Engineer: The target is an HxlR family transcriptional regulator from the PVC group.

Target sequence: MTNQIAAAKSKCPLTDLVDIIGGRWKVLALWRLIDGCKRFTELRRAMPGVTQKMLTQQLRQLEEDGLVTRKIYPQVPPKVEYRLTKTGEELCTLLVTLADWATLHMPALEAGKVTKKRMTETQEVIV

Starting nanobody, numbered sequentially along the chain: QVQLVESGGGLVQPGGSLRLSCAASGFTFNLFTMNWYRQVPGQGLEWVTSISTDGTTTYADSVKGRFTVSRDNPKSTVSLQMNSLKPEDTGVYYCMANFRPLPDRQHWGQGTQVTVSS

Here is the predicted structure of the unmutated complex.
């Protein structure tokens, strides 16, 4: 209750977004869906270290937030595929921009933590 | 399901122009960096140009100023305008899509032949 009231008074949509996508599993799940619909087992296989319980929870939360949806095929046994929603695709575009920024700047940020007398050679990073 | 299909290759005289196109389907096109590579006879696979999700372009030195890459996200296509072609530009041109945060997500087309010869 109190946190929601404080957020409304100084509301910043970015802090709400960070709460929604926080943790490595949600972003990784979104990224594993950028090249098509995936079954649960396909996603789990592409996300080493994730448990079935974790992935189930992450996908449910992403679905509740409108970033992922399920496509259910009526067969025996039922086939279930996950896909990005339009909103999920738009978010991924922004996340890729942030990932590019991080790739470009993280070496310099880490160099600044070590010492000022050590200069990192300027290199163009292509990924 | 994922498909990249190149087209527009052919035979052209030195100094001529060609426009290659790559039609993409089966993935969220606007999230991928699009690339052109070429296989030149007697050489390995050579990177030619890339166009990022935000439209930023980069070019190999050998083609800079002569080639222009562009993308049309609504149509899920990437194009390569090749001007002032030289015999050394002869090769098979491949379209490649990659997702930068996940380096293992690469998709390749089958290629289109470009021949520059008198």

Analyst: Every structure and effect here is computed, not measured, and rests on how a predictive model rates the interface.

Engineer: What does F99Y do in the binder's CDR3?

Analyst: It ranks lower than the starting design. F99 packs against the target's W31, I34 and V96, and with tyrosine there is no reliable pose. The added hydroxyl may be hard to accommodate on such a nonpolar patch.

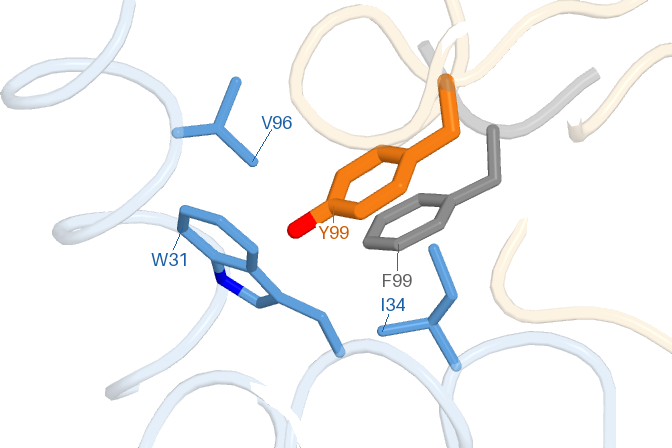
F99Y beside target W31, I34 and V96, with the old side chain gray, the new one orange and target residues blue. Throughout, dashed lines are the polar contacts of just the one model drawn; only those that persist from model to model count as bonds in the text.

Engineer: And G26F, in CDR1?

Analyst: The ranking is essentially unchanged. Glycine only grazes the target's D35 and G36, and phenylalanine finds no lasting contact. The start remains the current lead.

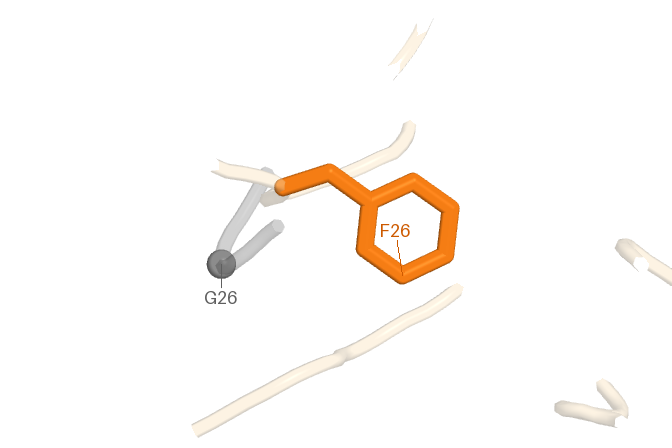
G26F, with no target residue near enough to draw.

Engineer: What about L31W, also in CDR1?

Analyst: It ranks about level, so leucine stays. L31 sits against target I34, C92 and T93. Tryptophan keeps these, reaches E89 and V96, and hydrogen-bonds to T93, but the pose shifts. Binder T53 gains a hydrogen bond to target D100 and P101 meets target A99, while binder T28 loses its backbone bond to I34, F27 leaves D35 and H107 loses its bond to D35. The gains and losses appear to cancel.

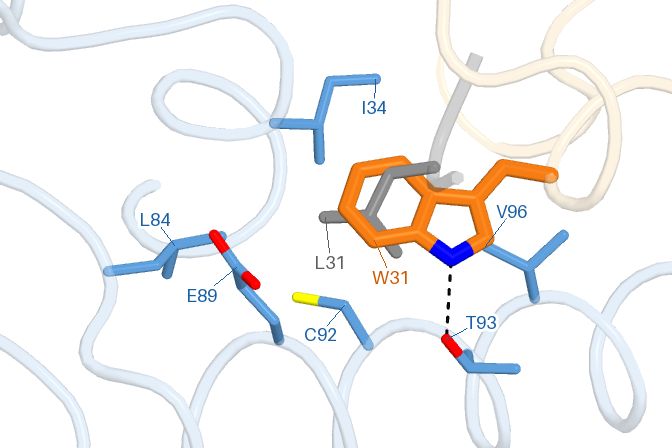
L31W with target I34, E89, C92, T93 and V96.

Engineer: How does F32V fare next door?

Analyst: That design ranks lower. The binder's F32 rests on target I34, and with valine the model cannot place the binder with confidence. A short, branched side chain probably cannot fill the ring's space.

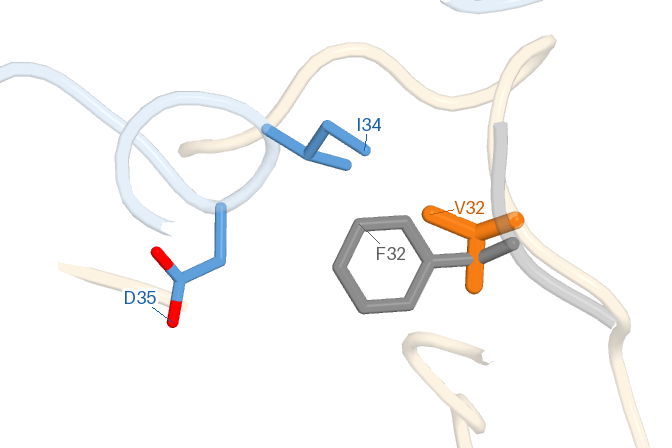
F32V near target I34 and D35.

Engineer: Suppose F32I and F99M go in together?

Analyst: The pair ranks lower, and no dependable pose emerges. Both original rings pack on target I34, with F99 also covering W31 and V96. The replacements are still hydrophobic, which suggests shape matters too, though neither mutation can be singled out.

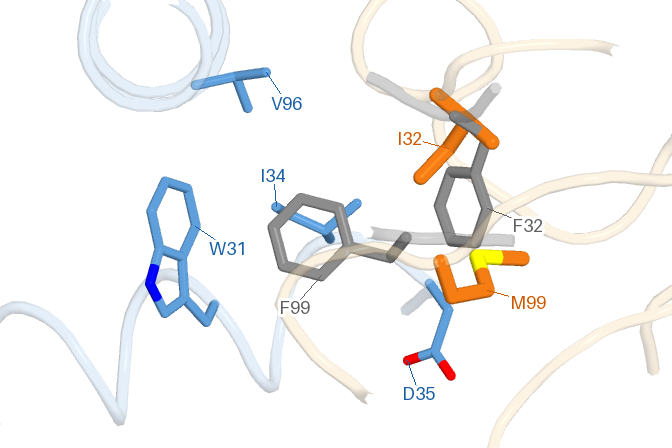
F32I and F99M with target W31, I34, D35 and V96.

Engineer: What happens with T53V in CDR2?

Analyst: The ranking hardly moves. Neither threonine nor valine holds a steady contact with the target, so exchanging a hydroxyl for a methyl seems to matter little. The start is still the current lead.

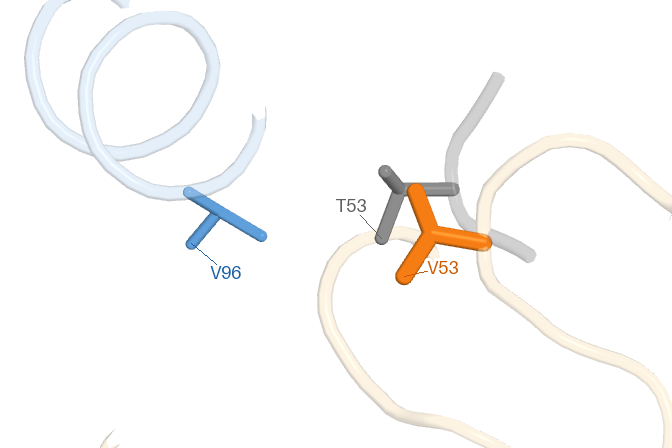
T53V with target V96.

Engineer: How about F27L in CDR1 with P101Y in CDR3?

Analyst: This design ranks higher and becomes the current lead, carrying both mutations forward. L27 packs on target D35 as phenylalanine did. Proline 101 touched only target W31, whereas tyrosine also packs on A99 and D100, hydrogen-bonds to their backbone, and bonds to the D100 and T103 side chains. Binder G26 gains a backbone bond with target G36, and binder T28 a hydrogen bond to E89. A ring tipped with a hydroxyl plausibly suits the mixed surface around position 101, but this comparison cannot divide the credit.

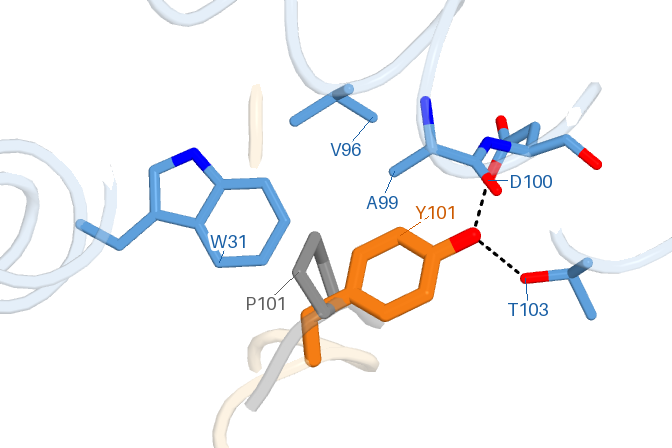
P101Y with target W31, V96, A99, D100 and T103.

Engineer: From that lead, what does Y101V do?

Analyst: It ranks far lower, with no trustworthy pose. Valine has neither the reach to span target W31, A99 and D100 nor a hydroxyl to bond with, which probably explains the fall.

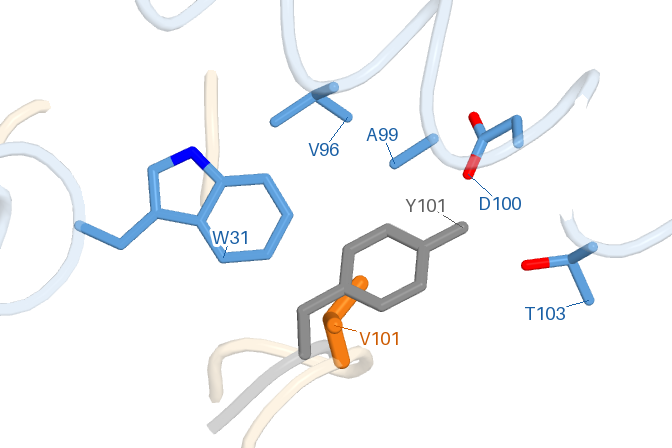
Y101V laid onto the earlier design's pose, with target W31, V96, A99, D100 and T103.

Engineer: And Y101K?

Analyst: Lysine ranks lower than tyrosine. It could in principle pair with target D100, yet it keeps no stable contact. Binder R100 and R105 pick up contacts with target W31, but L102 leaves W31, V2 leaves D35, and T28 loses its bond to E89. Length and positive charge seem a poor substitute for the ring and hydroxyl.

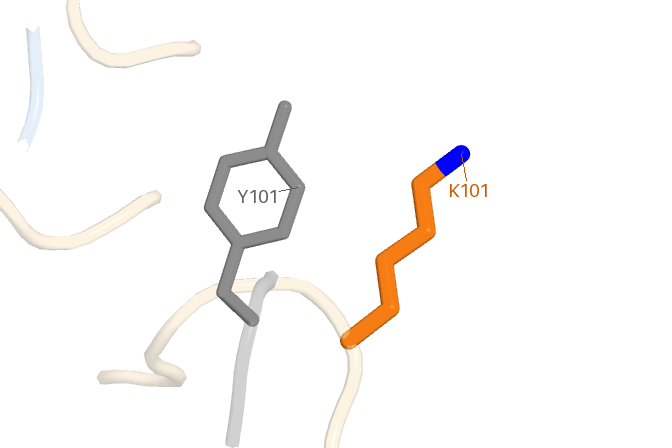
Y101K with the old binder laid onto the new pose and no target residue close enough to show.

Engineer: What comes of L31F together with R105H in CDR3?

Analyst: They rank below the current lead. F31 covers the same target residues that leucine does in the lead: I34, C92, T93 and V96. Histidine trades arginine's salt bridge with target D35 for hydrogen bonds to D35 and R32, and packs on R32. Meanwhile binder G26 and T28 lose their bonds to G36 and E89, and L27 comes off D35. That loosening of CDR1 may be the cost, and either mutation could be behind it.

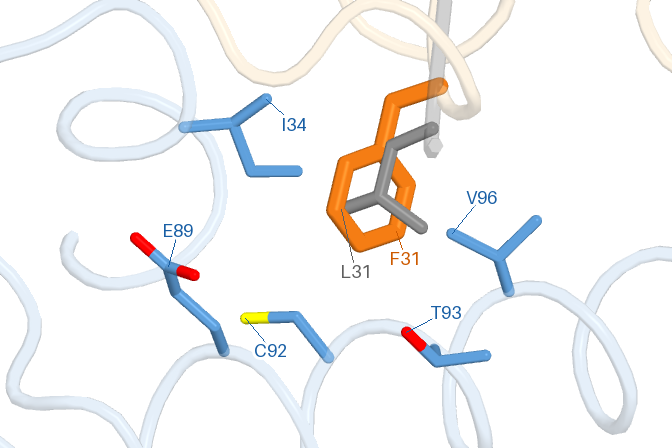
L31F with target I34, E89, C92, T93 and V96.

Engineer: Where does Y101N land?

Analyst: Lower than the current lead. Asparagine can form hydrogen bonds, but it settles on nothing, perhaps being too short to reach tyrosine's partners. Binder L102 also loses target W31 and R32, and V2 loses D35. Tyrosine stays.

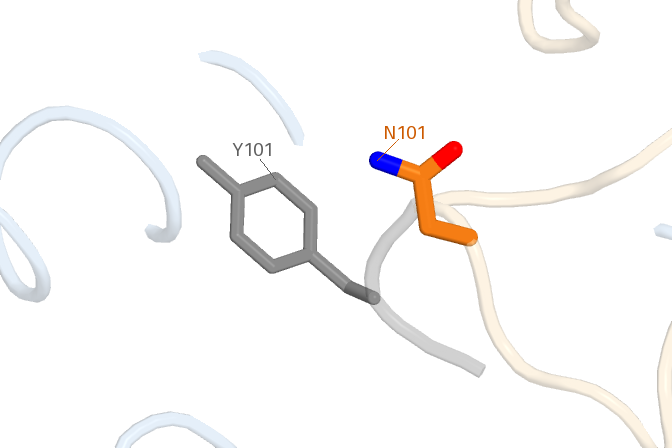
Y101N with the old binder laid onto the new pose and no target residue within drawing range.

Engineer: What about T28L in CDR1?

Analyst: It ranks higher and is the new lead. Leucine gives up threonine's side-chain hydrogen bonds to the target's I34 backbone and E89, but keeps the backbone-to-backbone bond with I34 and still packs on both residues. Elsewhere, binder R105 gains packing on D35, while F32 loses it and N30 loses a bond to T93. The contacts alone don't explain the gain, though leucine may fit better against I34 and the nonpolar stem of E89.

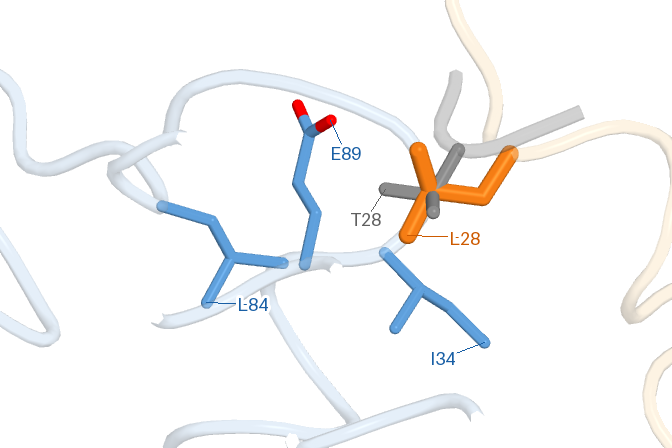
T28L with target I34, L84 and E89.

Engineer: And L28W combined with H107V in CDR3?

Analyst: That combination ranks far lower. Tryptophan keeps the backbone bond to target I34 and the packing on E89, and adds a hydrogen bond to T93, but no longer packs on I34. Valine only brushes target D35, where histidine both packed and hydrogen-bonded. Either loss could matter, and the design cannot separate them.

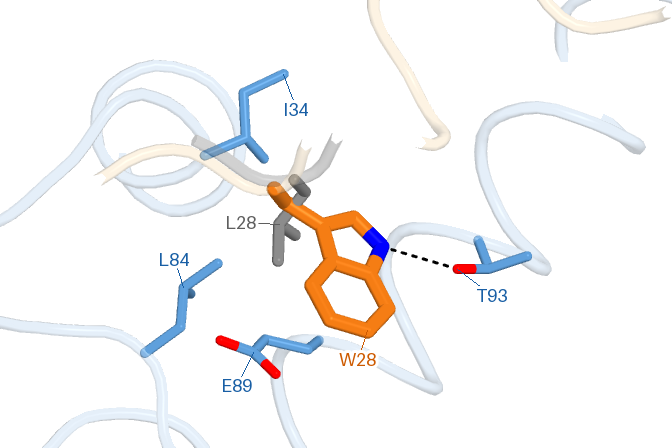
L28W with target I34, L84, E89 and T93.

Engineer: How does F99W compare with the current lead?

Analyst: It ranks much lower, and the model finds no convincing pose. The larger ring may not fit among target W31, I34 and V96. Together with the tyrosine result, this suggests a site closely matched to phenylalanine.

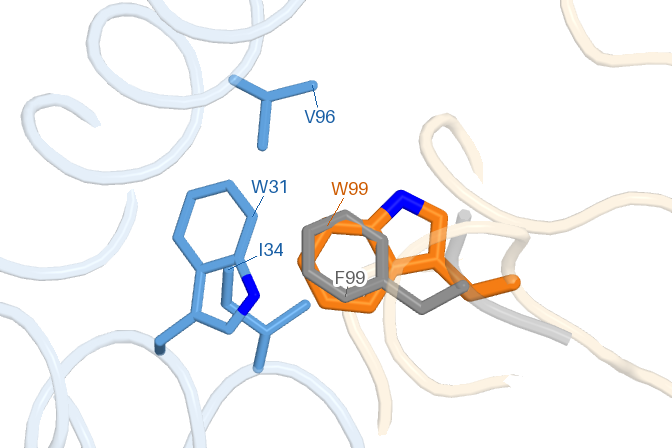
F99W with target W31, I34 and V96.

Engineer: What does Y101L give?

Analyst: A lower rank. Leucine packs on target W31, V96 and A99, but cannot make tyrosine's hydrogen bonds around A99, D100 and T103. Leucine offers packing without polarity, and lysine and asparagine polarity without steady packing, so tyrosine's advantage is probably that it supplies both.

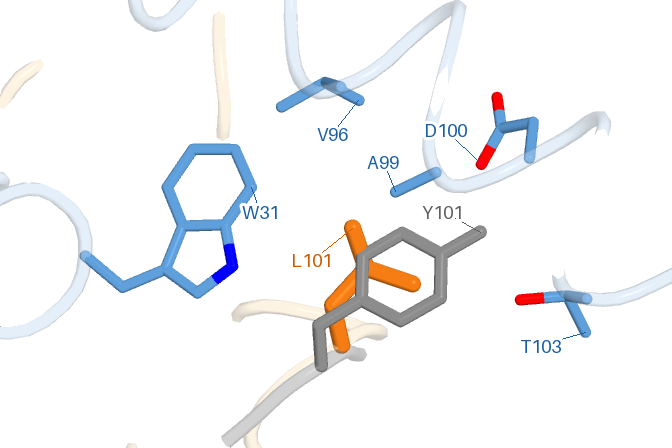
Y101L with target W31, V96, A99, D100 and T103.

Engineer: And R105I?

Analyst: Isoleucine ranks higher and takes over as the current lead. Arginine forms a salt bridge with target D35, but also sits near the positively charged R32 and K38. Isoleucine keeps the packing on D35 without the charge, so relief from repulsion may outweigh the lost bridge. The earlier histidine came with L31F, so it is no clean test of that idea.

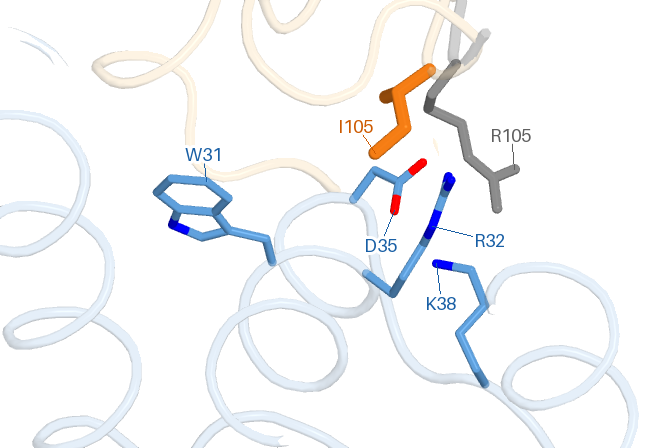
R105I with target W31, R32, D35 and K38.

Engineer: Which design is best overall?

Analyst: The one carrying F27L, T28L, P101Y and R105I. It ranks far higher than the start and has a confidently predicted interface, though whether it really binds is unknown.

Its sequence: QVQLVESGGGLVQPGGSLRLSCAASGLLFNLFTMNWYRQVPGQGLEWVTSISTDGTTTYADSVKGRFTVSRDNPKSTVSLQMNSLKPEDTGVYYCMANFRYLPDIQHWGQGTQVTVSS

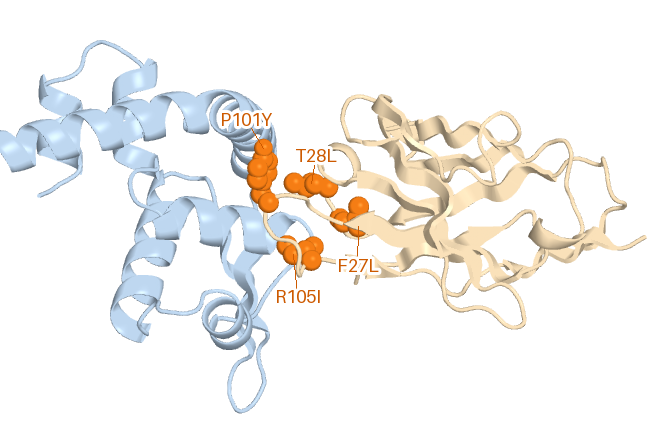
The final complex, with the target pale blue, the binder pale orange and side chains that differ from the start as orange spheres.

Engineer: So what does this target want from a binder?

Analyst: The predictions favor hydrophobic side chains of the right shape over the target's helical surface at W31, I34 and V96. In the binder, that means phenylalanine at 32 and 99, leucine at 28 with its backbone bonded to I34, and leucine at 31, where tryptophan is tolerated without gain. Position 101 does best with tyrosine, which packs on W31 and hydrogen-bonds around A99, D100 and T103.

Around that core, the model pairs binder R100 with target D100 and binder D104 with target R32, and places L102 on W31 and R32, although these positions are not varied. Binder L27, I105 and H107 gather at target D35, with uncharged isoleucine preferred to arginine at 105.

The predictions argue against enlarging F99 or adding a hydroxyl to it, shrinking F32, replacing Y101 with a side chain that only packs or is only polar, and placing positive charge near target R32 and K38. The swaps at binder positions 26 and 53, which make no steady contact, bring nothing.